# Substitutions in a nanobody directed at UreD

The target is the urease accessory protein UreD.

Target sequence: MSASPAIELLLPALPGIHIAGIGLHSATRLHARIAIQPPMEAGDLITLFWGQRFVAAHTLQAAHADDYVELRIPAGMLHNGVQRLHYRVFKPGQRPLRSPERQVLVKLDCPGGNDAEQHLQPLQLDRRLRHEGLCLDTLSGDLQCSLAPYRNMAEGDQITVRWGDLRLDLAPLNRQQIGRTLQVEIPRALIEESGADPHLELSYCILDRVGNRSQWAPSTALRVFAG

Starting nanobody, numbered sequentially along the chain: EVQLVESGGGVVQPGGSLRLSCAASGFRLSVHAMAWYRQAAGIERELIASIILTGYIIYVDSVKGRFTISRDNSENTMYLQMNSLRAEDTGLYYCARNYILADEGSYWGQGTLVTVSS

The predicted pose of the binder on its target:
């Protein structure tokens, strides 16, 4: 009969990552955290696997300062997509114990491009508005803007539009929006709250589903006046 | 000037409910992202729920299904309905004007205390 009850090892943790996955900045400092728990004993070899590739190992010591082990995951192992990690515990004379697998999304493509190459098009307004400005007294509804498709545009991207000091957060992008020019409506109420401004600036910034952020796009200038 | 005033906190038994209010003045709540944060003793404030202009709502996992954020634009007030309260929900609850991507400072209320105890 089995000598031991089945002991379920805890999932490896990825401290400090976005809840939805690993982004570009998290990738540079990625660690797995493995709880020290029965049946682990001093002398056991704890080994971390990224997919089926061996990453790192730690021999459990008789005295340890923490109730966990941290193992670094080199950035060079990370590729876009859903990845799996697990660890194994090697005990003398026994088959290794195997942890459950943790699935994690890796997305290393920043909206607009990675830091040094990031380029976003300015938010586009009707040419007439750009030349003549926006008269608050004749404003009849929401203002229409266009946002060009950008490099690494992805489902779940959340775009924040700036209207001067005010901001409009858009709903996360769906699959059908990817690769297309987005129509952005600036609500009349937001324009009215902002008021007249001869040097109003419009821009946008993108946060993807794993926490990668774009820079703010180059500003679009608009003269907003009363009367 | 921009002000946020929280109310509705109190002492409640585990499993109970409270409804928090956040009255805004000096700006239109309807055109800003708004959020609720909580702060347990000795811990930094944590975001628990947010609502943006279009009505899109985000909750952290620990409160999903138990808490409901809402707003009443005619009263310029945001609410947090908290159900199935647990001891871990004890803390000081703040409302904030806080944009999803904003690095700029948020405006905060003074907080309202929620205590969940037998």
């Amino acid at each position: 009969m089995s000598a031991s009850p089945a002991i379920e090892l805890l999932l490896p943790a990825l401290p400090g990552i976005h809840i939805a996955g690993i982004g570009l900045h998290s990738a540079t400092r990625l660690h797995a955290r493995i709880a020290i728990q029965p049946p682990m004993e001093a002398g056991d070899l704890i080994t971390l696997f990224w997919g089926q590739r061996f990453v790192a190992a730690h021999t459990l010591q008789a005295a340890h300062a923490d109730d966990y082990v941290e193992l670094r995951i080199p950035a060079g192992m990370l590729h876009n997509g859903v990845q799996r990690l697990h660890y194994r515990v090697f005990k003398p004379g026994q088959r290794p114990l195997r942890s459950p697998e943790r699935q994690v999304l890796v997305k290393l493509d920043c909206p607009g491009g990675n830091d040094a190459e990031q380029h976003l098009q300015p938010l586009q307004l009707d040419r007439r508005l750009r030349h003549e400005g926006l008269c608050l007294d004749t404003l009849s509804g929401d203002l229409q803007c266009s946002l060009a498709p950008y490099r690494n545009m992805a489902e779940g991207d959340q775009i924040t539009v700036r209207w001067g000091d005010l901001r409009l957060d858009l709903a996360p992008l769906n699959r059908q929006q990817i690769g297309r020019t987005l129509q952005v409506e600036i609500p009349r109420a937001l324009i009215e709250e902002s008021g007249a401004d001869p040097h109003l600036e419009l821009s946008y910034c993108i946060l993807d589903r794993v926490g990668n952020r774009s820079q703010w796009a180059p500003s679009t200038a608009l003269r907003v006046f009363a009367g | 000037e921009v002000q946020l005033v929280e109310s509705g906190g109190g002492v409640v038994q585990p499993g109970g409910s409270l409804r928090l209010s956040c009255a805004a003045s000096g700006f239109r709540l309807s055109v800003h992202a708004m959020a609720w944060y909580r702060q347990a003793a000795g811990i930094e404030r944590e975001l628990i729920a947010s609502i943006i202009l279009t009505g899109y709502i985000i909750y952290v996992d620990s409160v999903k299904g138990r808490f409901t954020i809402s707003r009443d634009n005619s009263e310029n007030t945001m609410y947090l309905q908290m159900n199935s309260l647990r001891a871990e929900d004890t803390g000081l609850y703040y409302c904030a004007r806080n944009y999803i991507l904003a690095d700029e400072g948020s405006y905060w209320g003074q907080g309202t205390l929620v205590t969940v105890s037998s």

All structures and changes in binding described here were computed, and none was measured.

## 1. V31M

Val31, in the binder's CDR1, rested against the target's helical residues Ala189 and Leu190. With methionine in its place, predicted binding was weaker, and the starting design remained the parent sequence. The variant could not be placed reliably on the target, so its contacts were unknown. The longer side chain may have been hard to accommodate against the helix.

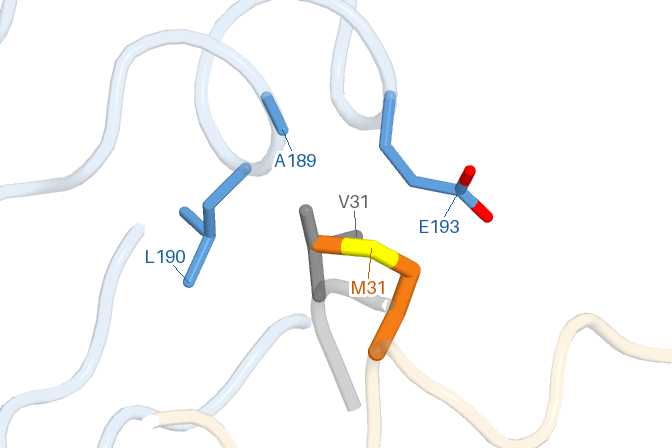
V31M with target Ala189, Leu190 and Glu193, showing the old side chain in gray, the new one in orange and target residues in blue. In every panel, a dashed line is a polar contact in that particular model; some don't hold up in repeat predictions, and the text doesn't count them.

## 2. A33Y

Tyrosine replaced the binder's Ala33, a CDR1 residue that only grazed target Asp169. The substitution was predicted to be deleterious and was not kept. No dependable bound structure emerged, but an aromatic ring plausibly needed more room than the methyl group had occupied.

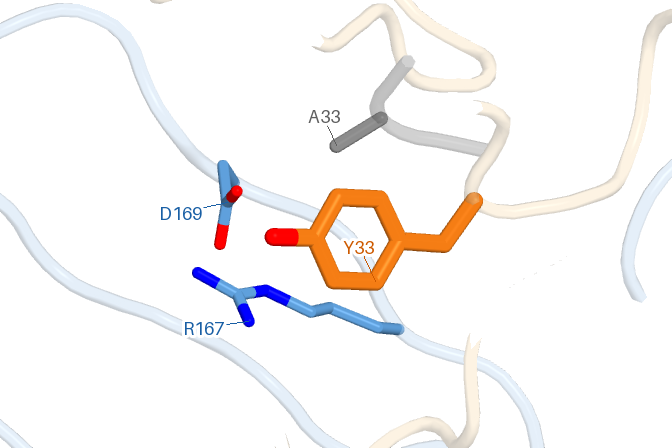
A33Y with target Arg167 and Asp169.

## 3. Y99K

In CDR3, the binder's Tyr99 lay against Arg167 on a target strand and was changed to lysine. This variant ranked worse than the parent sequence and was set aside. Its binding geometry was uncertain. Losing the ring and bringing a positive charge toward an arginine could both have contributed.

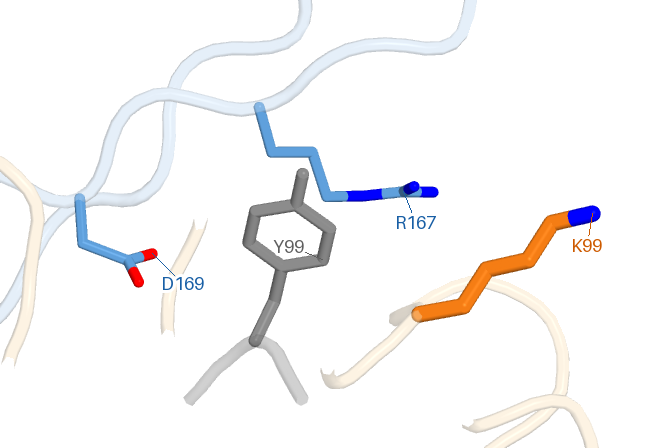
Y99K laid onto the parent's pose, with target Arg167 and Asp169.

## 4. Y99D

The same binder tyrosine, packed against target Arg167, was next replaced by aspartate. The modelled interaction got weaker, and tyrosine stayed. There was no trustworthy pose to inspect. Since both charges fared poorly, repulsion from the arginine could not explain both results, and a preference for an aromatic or uncharged side chain seemed more likely.

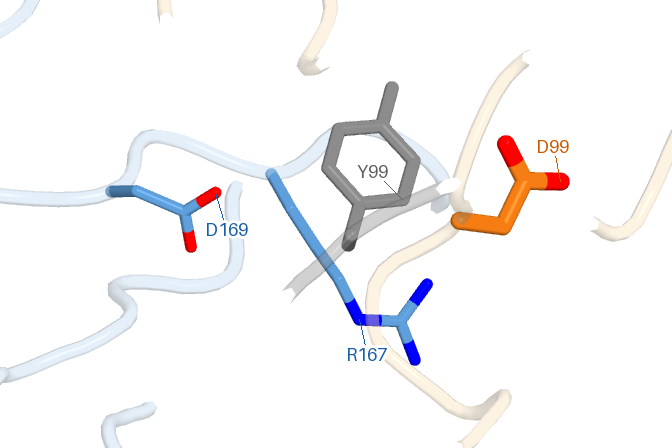
Y99D laid onto the parent's pose, with target Arg167 and Asp169.

## 5. A102Q

Ala102 in the binder's CDR3 had no consistent contact with the target. The variant carrying glutamine there was predicted to bind more weakly and was dropped. Its placement was unresolved, and the contacts did not explain the result. A small residue may have suited the shape of the loop.

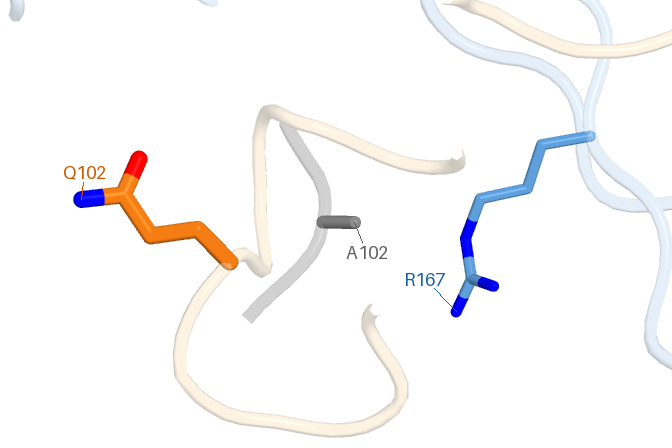
A102Q superimposed on the parent's pose, with target Arg167.

## 6. V31T

Threonine replaced the binder's Val31, which touched target Ala189 and Leu190. Predicted binding was weaker, leaving the parent sequence unchanged. No reliable complex was obtained. Threonine has nearly the shape of valine but exchanges a methyl for a hydroxyl, so this result and V31M together suggested a need for a side chain both compact and nonpolar.

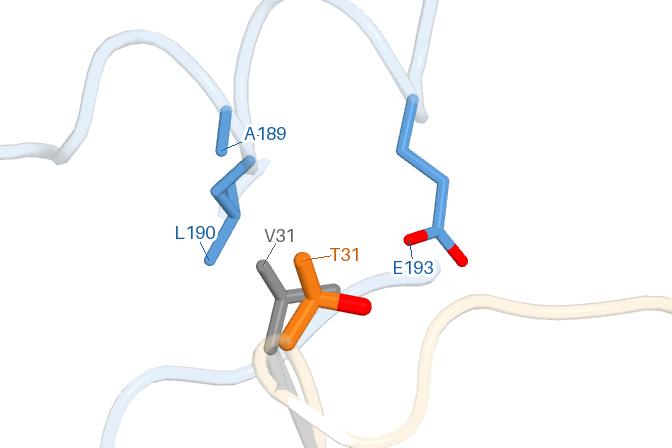
V31T laid onto the parent's pose, with target Ala189, Leu190 and Glu193.

## 7. N98D

The binder's Asn98, a CDR3 residue without a steady partner on the target, became aspartate. The substitution was predicted to be beneficial and entered the parent sequence.

Asp98 packed against target Arg167, and binder Ile52 gained a contact with target Ala171. The new carboxylate also lay near the like charge of target Asp169. Because asparagine and aspartate are similar in size, charge was the likely cause, with attraction to the arginine apparently outweighing that repulsion.

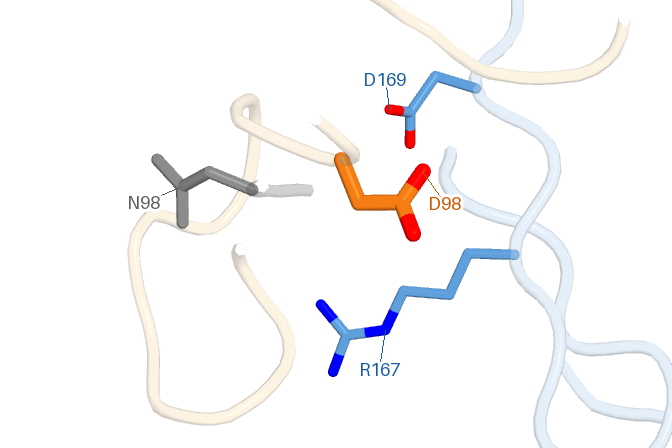
N98D with target Arg167 and Asp169.

## 8. F27L and D103S

Two binder residues changed together. Phe27 in CDR1, which brushed target Glu193, became leucine, and Asp103 in CDR3, which formed salt bridges with target Arg167 and Arg213, became serine. The variant ranked far worse, and neither substitution was kept.

Its contacts could not be assigned with confidence. Serine lacks the charge needed to bridge to either arginine, which offered one explanation. The phenylalanine might also have supported the fold of CDR1, and the two effects could not be separated.

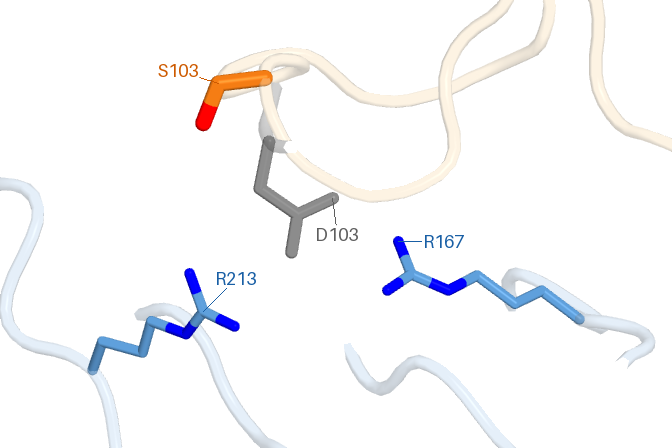
D103S superimposed on the parent's pose, with target Arg167 and Arg213.

## 9. Y99F

In the current parent sequence, binder Tyr99 made only glancing contact with target Asp169. Changing it to phenylalanine removed just the hydroxyl. Predicted binding was much stronger, and this variant became the parent sequence.

Phe99 itself had no persistent target contact. However, binder Leu101 and Glu104 gained backbone hydrogen bonds to target Arg167, and Glu104 also packed against target Arg213. The benefit therefore seemed indirect: a ring without its polar group may have let CDR3 settle better along the target strand. That reading also fitted the poorer results with lysine and aspartate.

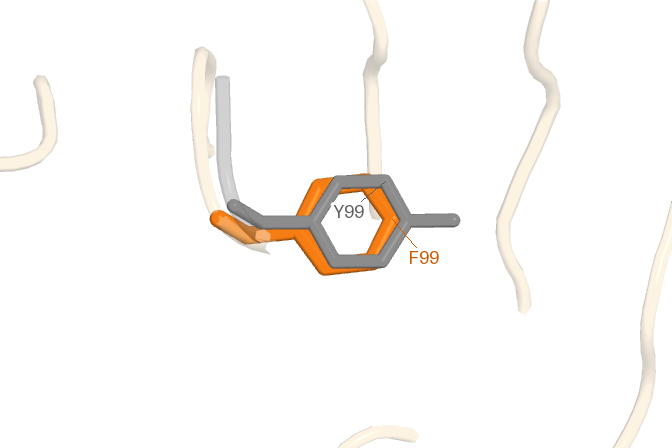
Y99F, with no target residue near enough to be drawn.

## 10. R28T and I52Y

Threonine replaced binder Arg28 in CDR1, which lightly touched target Ala189 and Glu193. Tyrosine replaced binder Ile52 in CDR2, which lay against the target loop residues Leu170 and Ala171. The variant was predicted to bind more tightly, and both substitutions were carried forward.

Thr28 kept the same marginal contacts. Tyr52 retained the loop packing, extended it to target Pro172 and formed a hydrogen bond with target Gln158. Elsewhere, binder Val31 gained packing against target Ala189, binder Ile58 met target Pro172, and binder Phe99 made a backbone hydrogen bond to target Asp169. A broad ring with a polar tip plausibly suited this surface, although neither substitution was tested alone.

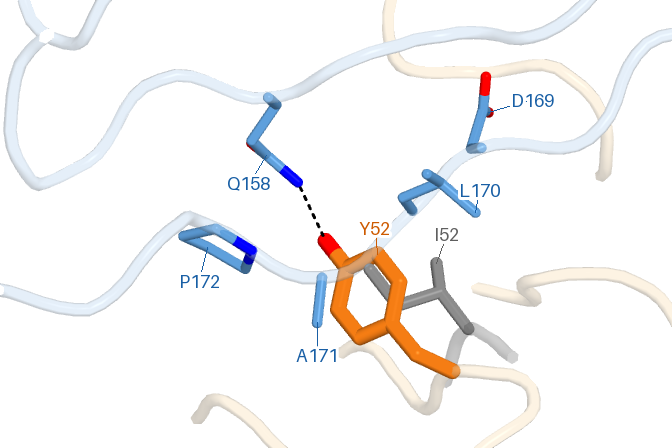
I52Y with target Gln158, Asp169, Leu170, Ala171 and Pro172.

## 11. A33K and L53D

Binder Ala33, now packed against target Asp169, became lysine, while binder Leu53 in CDR2, resting on target Pro187, became aspartate. The modelled interaction got much weaker, and the pair was discarded.

Lys33 formed a salt bridge with target Asp169, but Asp53 only skimmed target Leu168, Asp169 and Pro187. Binder Asp98 lost the packing and salt bridge it had with target Arg167 in the parent, along with its proximity to Asp169, and binder Phe99 now leaned on that arginine. A new ion pair thus did not guarantee a gain. The cost may have come from putting a charge on a nonpolar patch, from disturbing CDR3, or from both.

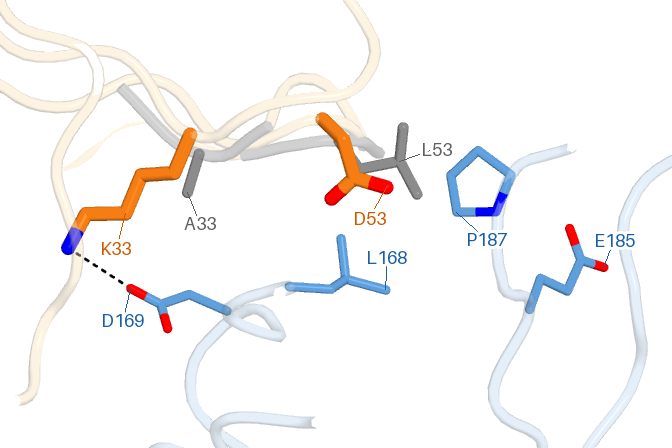
A33K and L53D with target Leu168, Asp169, Glu185 and Pro187.

## 12. Y52A and L101Y

Alanine replaced binder Tyr52, which hydrogen-bonded to target Gln158 and covered Leu170, Ala171 and Pro172. Tyrosine replaced binder Leu101, which sat among target Thr160, Cys205, Arg213 and Trp216 and made a backbone hydrogen bond to Arg167. The combination was predicted to be strongly deleterious and was not retained.

No convincing bound arrangement was found. Alanine probably gave up much of the loop contact, while tyrosine may have been too bulky for the leucine's site. Either could have accounted for the loss.

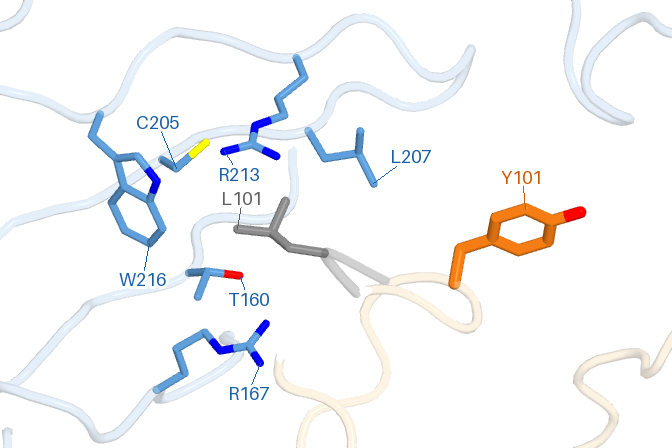
L101Y laid onto the parent's pose, with target Thr160, Arg167, Cys205, Leu207, Arg213 and Trp216.

## 13. I100M

Ile100 in the binder's CDR3 touched target Gln158, Asp169 and Leu207 and made a backbone hydrogen bond to Asp169. Substitution with methionine was predicted to be neutral, so isoleucine stayed. Met100 kept all these interactions except the one with Leu207. That contact appeared dispensable, perhaps because the backbone bond held the residue in place.

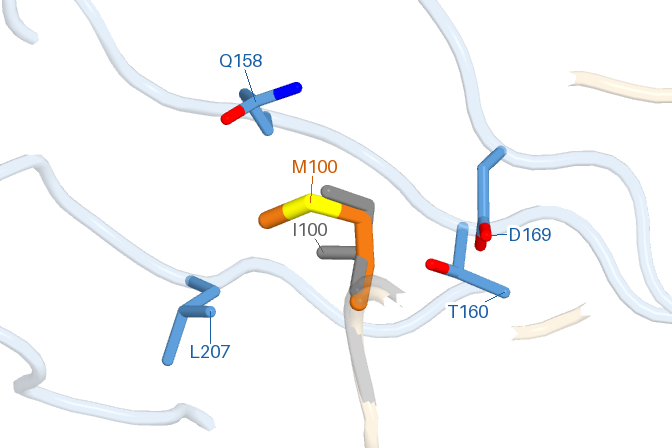
I100M with target Gln158, Thr160, Asp169 and Leu207.

## 14. R97P

Arg97, at the start of the binder's CDR3, formed a salt bridge with Glu193 on the target helix. With proline there, the variant was predicted to bind far more weakly, and the parent sequence stood. Its orientation on the target remained uncertain. Proline removes the charge, restricts the backbone and lacks an amide hydrogen, so a distorted loop may have mattered as much as the missing salt bridge.

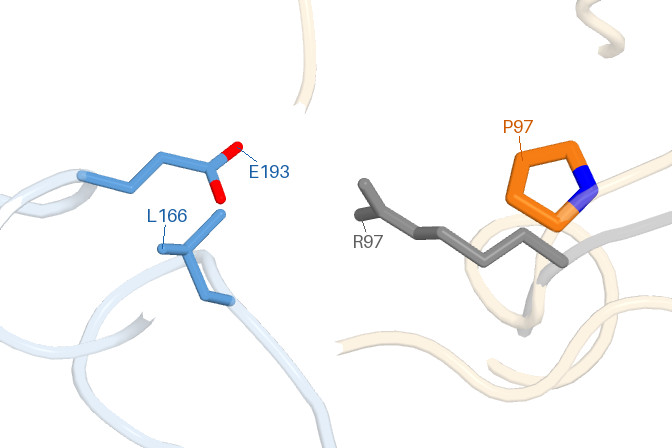
R97P with target Leu166 and Glu193.

## 15. I100H

Histidine was placed at binder position 100, where isoleucine contacted target Gln158, Asp169 and Leu207. The variant ranked about level with the parent sequence and was not adopted.

His100 still packed against target Gln158 and Asp169 and kept the backbone hydrogen bond to the latter, but no longer met Leu207. Hydrogen bonds from binder His32 to target Glu193 and from binder Tyr52 to target Gln158 also disappeared. The contacts did not explain why these losses carried no evident cost, but the result cautioned against treating either bond as essential.

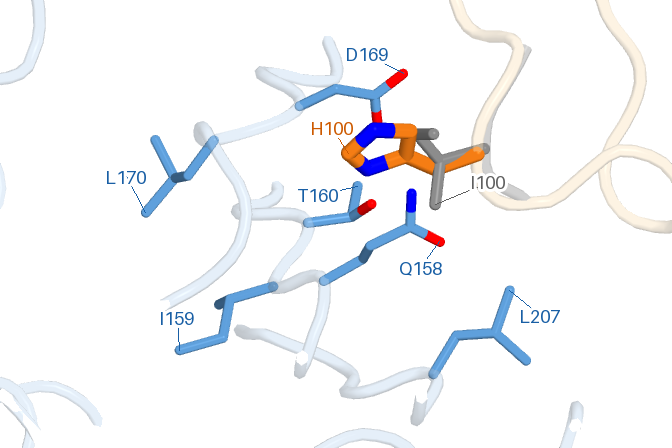
I100H with target Gln158, Ile159, Thr160, Asp169, Leu170 and Leu207.

## 16. I58E

The binder's Ile58 in CDR2, which rested against target Pro172, became glutamate. Predicted binding was essentially unchanged, and isoleucine was retained. Glu58 packed against the same proline, possibly using its methylene groups while leaving the carboxylate in solvent.

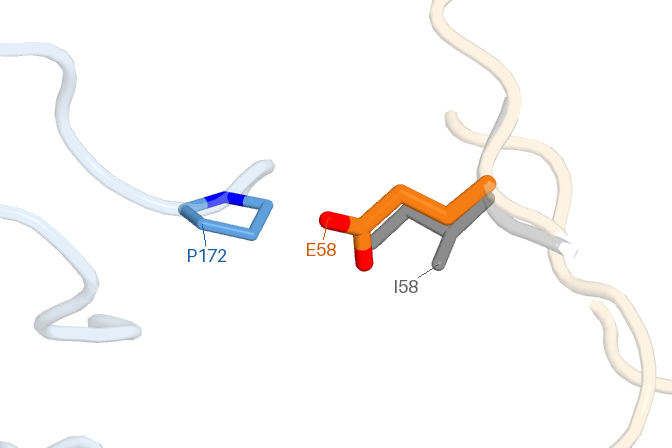
I58E with target Pro172.

## The best design and what the predictions favor

The best design was variant 10, which carried R28T, I52Y, N98D and Y99F. It ranked far better than the starting nanobody, and its interface was predicted with confidence.

Final sequence: EVQLVESGGGVVQPGGSLRLSCAASGFTLSVHAMAWYRQAAGIERELIASIYLTGYIIYVDSVKGRFTISRDNSENTMYLQMNSLRAEDTGLYYCARDFILADEGSYWGQGTLVTVSS

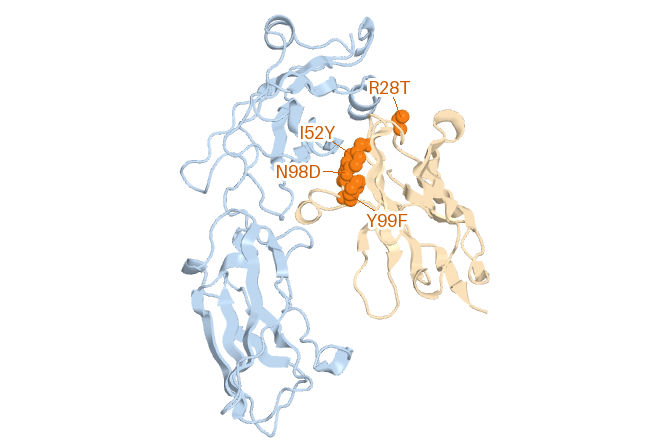
The whole final complex, with the target in pale blue, the binder in pale orange and side chains that differ from the start as orange spheres.

CDR3 carried much of the modelled interface, forming backbone hydrogen bonds to target Arg167 and Asp169. Around these bonds, the predictions favored complementary charges: binder Asp98 paired with target Arg167, binder Asp103 and Glu104 with target Arg213, and binder Arg97 with target Glu193. They also favored a nonpolar ring at binder position 99 and alanine over glutamine at 102. Leucine at 101 occupied the site beside target Cys205 and Trp216, although it was never varied alone.

In the other binder loops, the favored design had compact, nonpolar Val31 against the target helix, small Ala33 beside target Asp169, Leu53 on target Pro187 and Tyr52 across the target loop from Leu170 to Pro172. The evidence for positions 52 and 53 came only from paired substitutions. Binder positions 58 and 100 tolerated the replacements tried.

The predictions argued against a longer or more polar residue at binder position 31, bulk at 33, proline at 97 and either charge at 99. They also disfavored the pairs F27L with D103S, A33K with L53D, and Y52A with L101Y.